The starting design is an antibody Fv directed at the Activator of Hsp90 ATPase homologue 1/2-like C-terminal domain-containing protein, which it meets almost entirely through its heavy chain.

Starting design: VH: QVQLQQSGPRLVRPSQTLSLTCAISGDSSNIFDDAYSWIRQSPSRGLEWLGRTYNFFVPNNYYAVSVKSRITVNPDTSRNQFTLQLNSVTPEDTALYYCAREVLGESDPLTIVYWGQGTLVTVSS VL: QSALTQPASVSGSPGQSITISCTGTSSDVGKLDYVSWYQQHPDKAPKVLLYDVSKLFSGVSSRFSGSKSGNTASLTISGLQAEDQADYHCSSYADSNETVFGGGTKLTVL

Target: MNHHASKQELVITRVFDYPVDLVWDAWTDPSLVMKWWGPAHFSSPSCKIDLREGGSYLFCMRAPESFGGQDYYSAGVYKRIVPQQRLEFTQILSDAEGNAVKPSDVGMPEDFPAVVDFVIDFISKGDQTELIIRESNWSPGPMADNAVTGMNQSLDKLAASLV

Predicted complex (target, then binder):
């Protein structure tokens, strides 16, 4: 059976006008993640992080009520943690308990990636931080394009949340 | 500024499918907080919202109960447009058809902000 | 049923204030928490005036104001002007994620 031609790595690069410790905290402190996780107009009603190699996380984003108000959970495991420099972790679609779900159970297409591998580099540039996000296992197409758009919207909210 | 330009036939025979296209131009759309919809207007029924599509990884569609058995709204992101298909039309489907962009404001729900120019569609023999 | 009821017509003289009502008739629309108002001149598409009951859309004159009491929302136009002569539509967002319009009100400026 002829399938998708290839998988692609999504690369998202952002520069924040904040030092690296603040940007790192925004990704690793549950109360701070809840201020920005999710695209524009989504909220984040809960967040759990066990910040250690082999530790798990559970992020939640809630759609606006006009888009159904549904909670979408992302879960995964930290593979590598280099403080204020690098995060490597997996991401799956999950239920509220962190158990993997089929994409169709949460309104996603069946070819939604079962696992996305994240590598995030935090590059200190004095009073600024360059953030480079690499997401592996995406098939080329509209889903990947929407993933990039959604992450950039979330990162806009992250920037607005910093003090 | 967002602009919506409509195209499609102005005369459709009973029992056929009414098909209209709405081309989107201007500032980039926000696929997570904007929706695209079709509304029609007639002297007897006034404004009548027909349905909307929004794209959260894939198209998600909502249709008015009165037409949901006959209507399809499809986005076409490669051409930056969306379409209306209304099957099995009757003369009661004669109306001025608008495409629109619905925007999430500071609160939920959506507000219809941008309207196309309107297309008068007549359904008759 | 998710109907919104508006008077068919209202009239006023230049400089006066007028009010147009929009009444919900069912529980899935009757809360009117998310009412929008649209102005429509002849042969033109509607344009949004107000959203969320009382919030003025950017660039719209502050002579337009909105309020709600119970199952009735109101659009008030103060300092009536000739160009205010138009059709006015209310809408609400139903629990089924549908937009529902009122029947429209023709405003005549005498």
């Amino acid at each position: 059976m002829n399938h998708h031609a290839s998988k692609q790595e999504l690369v998202i690069t952002r520069v924040f006008d904040y030092p690296v410790d603040l940007v790192w905290d925004a990704w690793t402190d549950p109360s701070l993640v809840m201020k920005w996780w999710g695209p524009a107009h989504f909220s984040s009603p809960s967040c759990k992080i066990d910040l250690r190699e082999g530790g798990s996380y559970l992020f939640c984003m809630r759609a606006p009520e006009s888009f159904g108000g549904q909670d979408y959970y992302s879960a995964g495991v930290y593979k590598r943690i280099v403080p204020q420099q690098r995060l490597e972790f997996t991401q799956i679609l999950s239920d509220a308990e962190g158990n993997a779900v089929k994409p169709s159970d949460v309104g996603m297409p069946e070819d939604f990636p079962a696992v996305v591998d994240f590598v995030i580099d935090f590059i200190s540039k004095g009073d600024q931080t360059e953030l480079i996000i690499r997401e592996s296992n995406w098939s080329p197409g509209p889903m990947a394009d929407n993933a990039v758009t959604g992450m950039n919207q979330s990162l806009d909210k992250l920037a607005a949340s910093l003090v | 500024q967002v602009q919506l330009q409509q195209s499609g036939p102005r005369l459709v025979r009973p029992s056929q499918t009414l098909s209209l296209t709405c081309a989107i131009s201007g500032d980039s759309s926000n696929i997570f907080d904007d929706a695209y919809s079709w509304i029609r207007q007639s002297p007897s029924r006034g404004l009548e919202w027909l349905g909307r599509t929004y794209n959260f990884f894939v198209p998600n569609n909502y249709y008015a109960v009165s037409v949901k058995s006959r209507i399809t709204v499809n986005p076409d992101t490669s051409r930056n447009q969306f379409t209306l298909q209304l099957n099995s039309v009757t003369p009661e489907d004669t109306a001025l058809y608008y495409c629109a962009r619905e925007v999430l404001g500071e609160s939920d729900p959506l507000t219809i902000v941008y309207w196309g120019q309107g297309t008068l569609v007549t359904v008759s023999s | 049923q998710s109907a919104l009821t508006q008077p068919a017509s209202v009239s006023g003289s230049p400089g006066q204030s007028i009010t147009i009502s929009c009444t919900g008739t069912s529980s899935d629309v009757g809360k009117l928490d998310y009412v929008s108002w649209y102005q429509q001149h002849p042969d033109k598409a509607p344009k949004v005036l107000l959203y969320d009951v009382s919030k003025l859309f950017s660039g719209v004159s502050s002579r337009f104001s909105g309020s709600k009491s119970g199952n009735t929302a109101s659009l008030t136009i103060s300092g009536l002007q000739a160009e205010d002569q138009a059709d006015y539509h209310c809408s609400s967002y139903a629990d089924s994620n549908e937009t529902v319009f009122g029947g429209g009100t023709k405003l005549t400026v005498l």

All structures and binding effects here are model predictions, and experiments might show otherwise. Binder residues carry H: (heavy) or L: (light), target residues have no prefix, and numbering runs sequentially along each chain.

In CDR-H1, H:Phe32 rests on Pro39 and on a target helix bearing Asn146, Thr149 and Gly150. In CDR-H2, H:Phe56 and H:Phe57 lie against a largely hydrophobic patch around Met108. CDR-H3 covers the target loop from Pro64 to Phe67. This design is the first baseline, and only an improvement replaces a baseline.

## Design 1

What happens on changing H:leucine 110 to glutamine in CDR-H3?

Result: Predicted affinity falls. The leucine lies against Ser66 and Phe67, whereas with glutamine the binder cannot be placed reliably. A polar amide is probably a poor partner for the Phe67 ring.

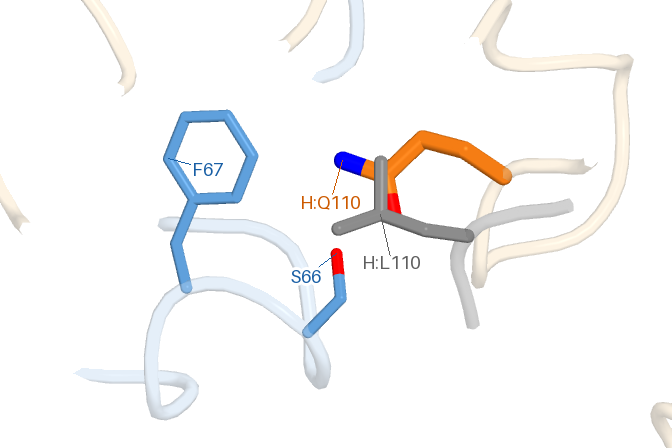
H:leucine 110 (gray, old) to glutamine (orange, new), beside the target's Ser66 and Phe67 (blue). Only one of the repeated predictions is pictured each time, with dashes for its possible hydrogen bonds; the description keeps to bonds found in a majority of the models.

## Design 2

How does the binder respond to changing H:phenylalanine 32 to histidine in CDR-H1?

Result: There is a fall in predicted affinity. Phenylalanine bridges Pro39 and the helix, and the histidine design has no dependable pose. The smaller, more polar ring may cover that surface less well.

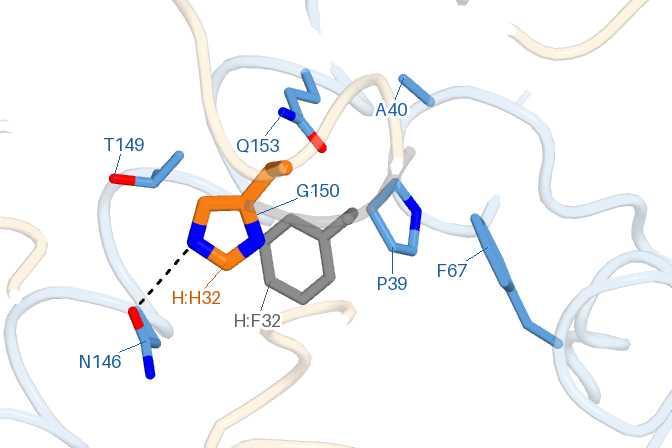
H:phenylalanine 32 to histidine, near Pro39, Asn146, Thr149 and Gly150.

## Design 3

What about two neighboring edits, H:proline 109 to serine and H:leucine 110 to histidine?

Result: Predicted affinity falls. Proline only grazes Ser66, while leucine contacts both Ser66 and Phe67; the new contacts are uncertain. A looser loop or lost hydrophobic contact could be responsible.

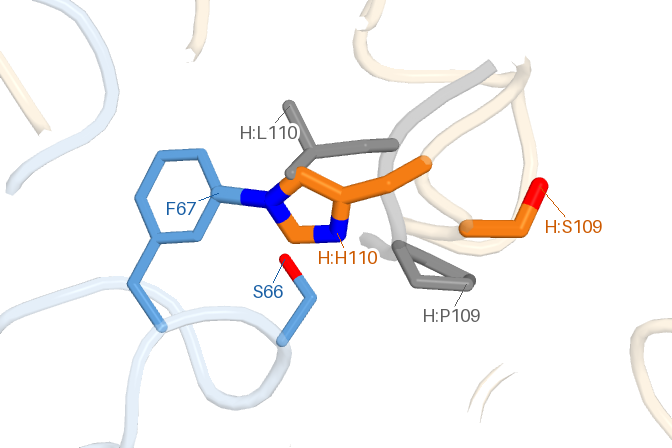
H:proline 109 to serine and H:leucine 110 to histidine, beside Ser66 and Phe67.

## Design 4

What follows from pairing H:phenylalanine 57 to valine with H:leucine 110 to asparagine?

Result: With this pair, predicted affinity falls. H:Phe57 originally nestles among Met108, Phe112, Trp138, Met143, Asn146 and Ala147. No trustworthy pose emerges after the edits, and since both remove hydrophobic surface, neither can be blamed alone.

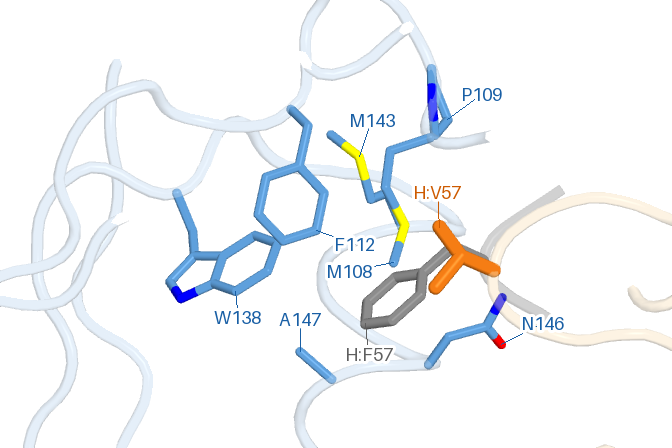
H:phenylalanine 57 to valine, among Met108, Phe112, Trp138 and Met143.

## Design 5

What is the effect of H:aspartate 34 to glycine in CDR-H1, with H:leucine 104 to methionine in CDR-H3?

Result: Predicted affinity holds about level, so the baseline stays. Methionine keeps leucine's contacts with His41, Pro64 and Phe67, as a similarly hydrophobic side chain might, and glycine gives up only a faint touch on Phe67. Elsewhere, some contacts form while others disappear, including the hydrogen bond from H:Asn30 to Gln153.

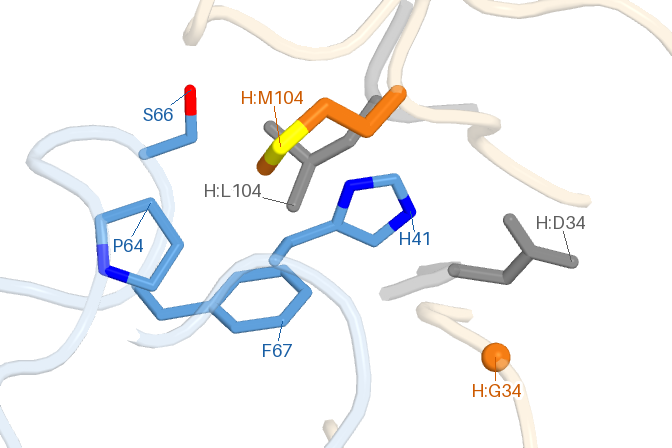
H:aspartate 34 to glycine and H:leucine 104 to methionine, with His41, Pro64 and Phe67.

## Design 6

What does H:leucine 110 to histidine do by itself?

Result: Predicted affinity falls. Leucine's fit against Ser66 and Phe67 gives way to an uncertain pose. Histidine is therefore unfavorable even with H:Pro109 intact, perhaps through its polarity or shape.

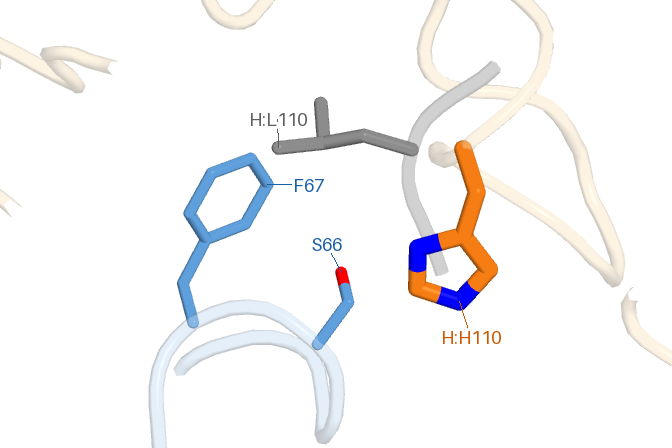
H:leucine 110 to histidine, next to Ser66 and Phe67.

## Design 7

How does a hydrophobic ring fare there, with H:leucine 110 to phenylalanine?

Result: Again predicted affinity falls, and no reliable pose shows how the ring would meet Ser66 and Phe67. Hydrophobicity alone seems insufficient; leucine's size and branched shape probably matter too.

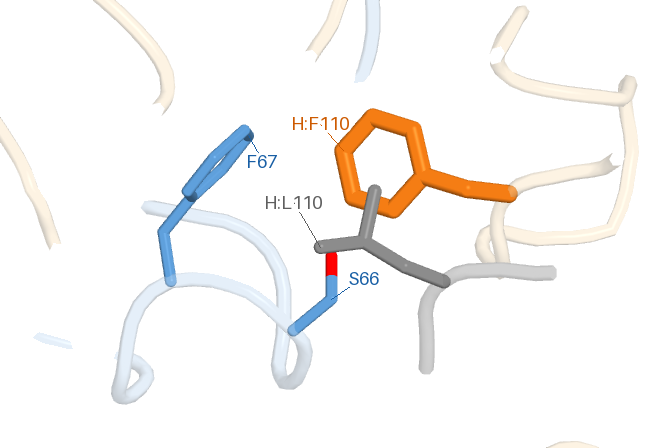
H:leucine 110 to phenylalanine, beside Ser66 and Phe67.

## Design 8

What comes of removing a CDR-H3 charge, with H:aspartate 108 to threonine?

Result: Predicted affinity is essentially unchanged. Aspartate contacts Pro64 and Glu65, and hydrogen bonds to the Ser66 side chain and the backbone of Glu65 and Ser66. Threonine merely brushes Ser66. Those bonds may be worth little more than the bonds to water they replace.

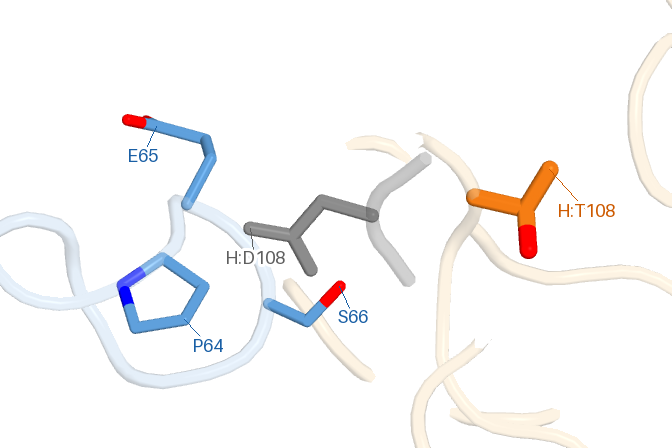
H:aspartate 108 to threonine, with Pro64, Glu65 and Ser66.

## Design 9

And what about H:aspartate 108 to serine?

Result: Little changes in predicted affinity. Of aspartate's network, serine retains only a hydrogen bond to Ser66, again suggesting that the network is dispensable. The starting design remains the baseline.

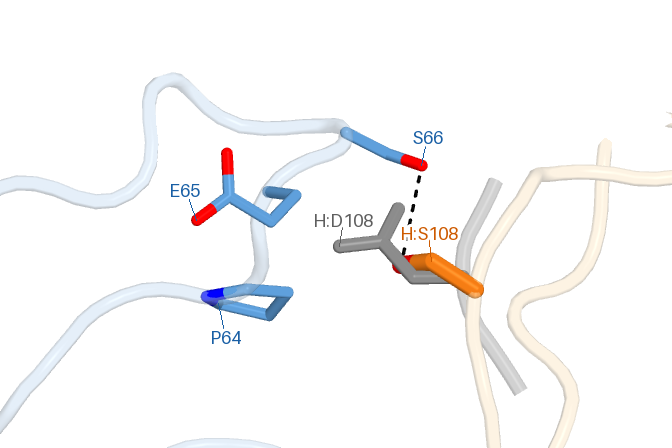
H:aspartate 108 to serine, with Pro64, Glu65 and Ser66.

## Design 10

Back in CDR-H1, what does H:asparagine 30 to phenylalanine do?

Result: Predicted affinity rises sharply, and this design becomes the baseline. Asparagine offers a hydrogen bond to Gln153, whereas phenylalanine spreads across Pro39, Asn146, Thr149, Gly150 and Gln153. Having no side chain, Gly150 plausibly leaves room for a ring to lie close against the helix.

The binder also shifts. H:Tyr54 gains a hydrogen bond to the Ser66 backbone, and the backbones of H:Phe57 and H:Gly105 bond to Tyr72 and His41, respectively. Meanwhile H:Phe56 leaves Phe42 and Met61, and H:Phe57 leaves Phe112. The gain may reflect this whole rearrangement.

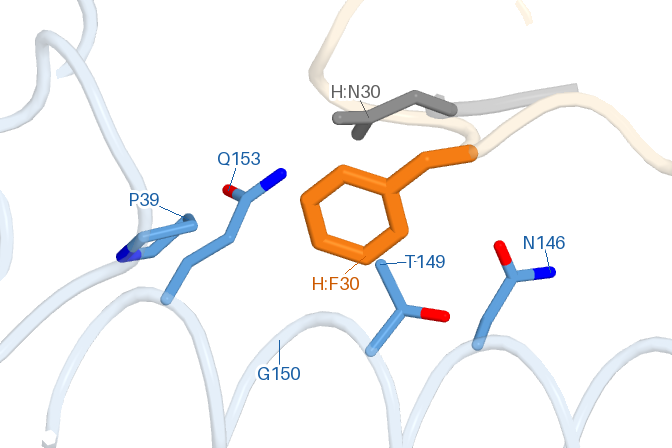
H:asparagine 30 to phenylalanine, with the old binder overlaid on the new pose, near Pro39, Asn146, Thr149, Gly150 and Gln153.

## Design 11

With H:Phe30 in place, what follows from H:aspartate 34 to serine plus H:proline 109 to lysine?

Result: There is a large rise in predicted affinity, and both edits join the baseline. Before and after, H:34 only skims Phe67 and H:109 only skims Ser66, while H:Asp108 loses hydrogen bonds to Ser66 and the Glu65 backbone. The contacts do not explain the gain. Altered charge or loop flexibility might, but neither edit can be credited separately.

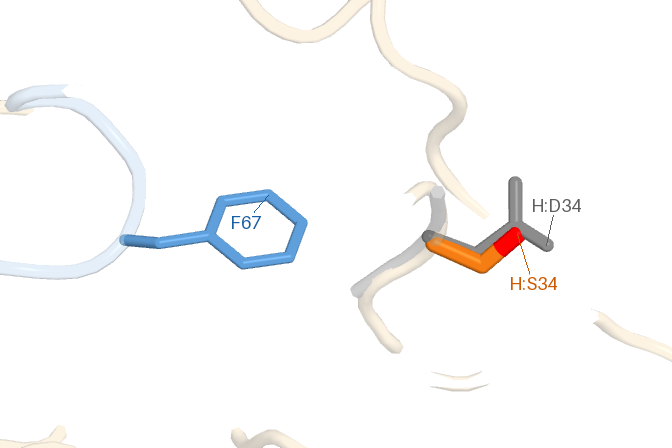
H:aspartate 34 to serine, near Phe67.

## Design 12

What happens with H:phenylalanine 30 to lysine and H:phenylalanine 32 to methionine together?

Result: Predicted affinity falls steeply. In the baseline, H:Phe30 covers the helix while H:Phe32 sits against Pro39, Phe42, Met61 and Met108. Lysine finds no lasting contact, the binder moves, and methionine settles on Pro39, Asn146 and Gly150. Giving up aromatic coverage of two adjoining surfaces is a likely cause, though each edit's share is unknown.

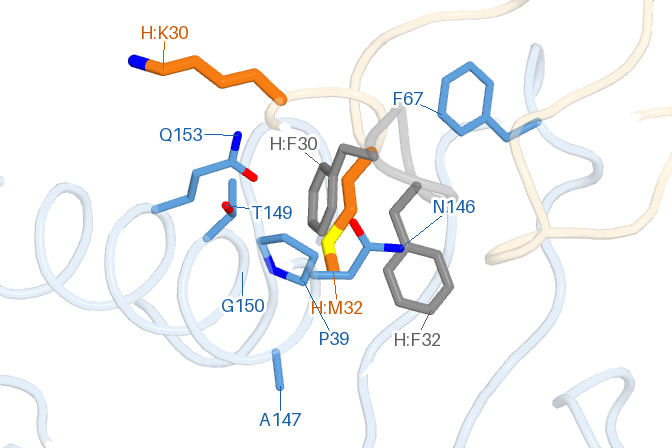
H:phenylalanine 30 to lysine and H:phenylalanine 32 to methionine, near Pro39, Asn146, Gly150 and Gln153.

## Design 13

How does the baseline take H:phenylalanine 57 to valine, with H:glycine 105 to glutamine in CDR-H3?

Result: Predicted affinity stays about the same, and neither edit is kept. H:Phe57 now touches Val106 and uses its backbone to hydrogen bond to Tyr72 and Val106. Valine instead touches Gly107 and bonds to it backbone to backbone. H:105 only grazes His41 either way. In this pose, H:57 may depend more on its backbone than on its ring.

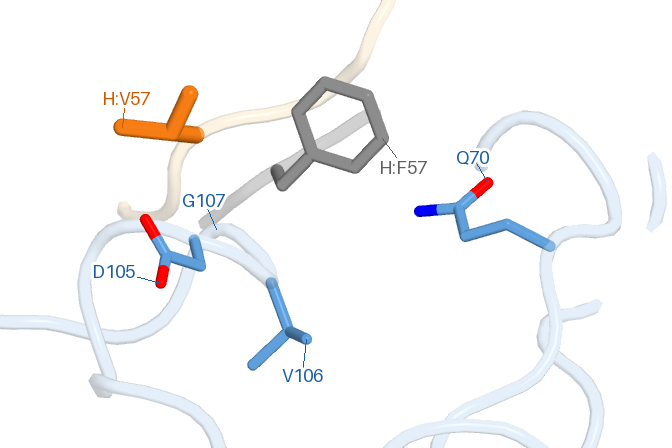
H:phenylalanine 57 to valine, near Gln70, Asp105, Val106 and Gly107.

## Design 14

What does H:leucine 110 to phenylalanine do on the current baseline?

Result: Predicted affinity falls a long way, so leucine stays. The ring still contacts Ser66 and Phe67, but H:Phe56 loses Phe67, H:Ile31 loses Met108, and H:Phe57 loses its backbone bond to Val106 while gaining contact with Met108. The extra bulk may disturb how the other loops sit.

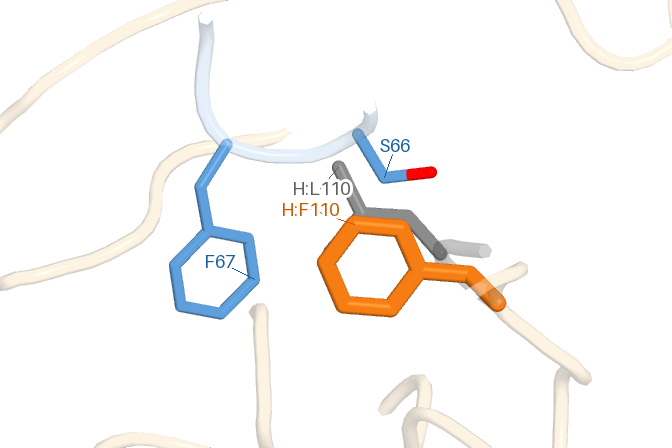
H:leucine 110 to phenylalanine, with Ser66 and Phe67.

## What the target wants

Design 11 is the best overall, with predicted affinity far above the start. It carries H:asparagine 30 to phenylalanine, H:aspartate 34 to serine and H:proline 109 to lysine.

Final design: VH: QVQLQQSGPRLVRPSQTLSLTCAISGDSSFIFDSAYSWIRQSPSRGLEWLGRTYNFFVPNNYYAVSVKSRITVNPDTSRNQFTLQLNSVTPEDTALYYCAREVLGESDKLTIVYWGQGTLVTVSS VL: QSALTQPASVSGSPGQSITISCTGTSSDVGKLDYVSWYQQHPDKAPKVLLYDVSKLFSGVSSRFSGSKSGNTASLTISGLQAEDQADYHCSSYADSNETVFGGGTKLTVL

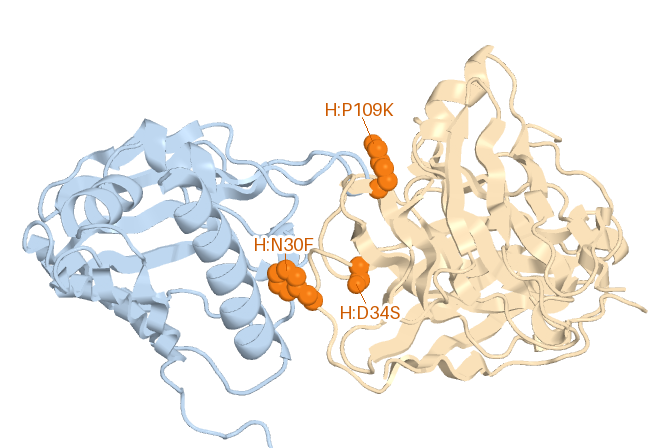
The final complex, with the target pale blue, the binder pale orange and the side chains that differ from the start as orange spheres.

The predictions favor two hydrophobic rings in CDR-H1: H:Phe30 on Pro39 and the helix around Gly150, and H:Phe32 against Phe42, Met61 and Met108. They also favor a medium-sized, branched hydrophobic side chain, leucine, at H:110, where it joins H:Tyr54, H:Phe56, H:Val58 and H:Leu104 around Phe67. H:Ser34 and H:Lys109 are favored as a pair, despite scarcely meeting the target.

There appears to be more freedom at H:108, which accepts serine or threonine in the starting pose. Within paired edits, methionine is tolerated at H:104 in that pose, as is valine at H:57 in the final one. The predictions argue against polar or aromatic replacements at H:110, and against trading away the CDR-H1 phenylalanines for more polar or flexible side chains.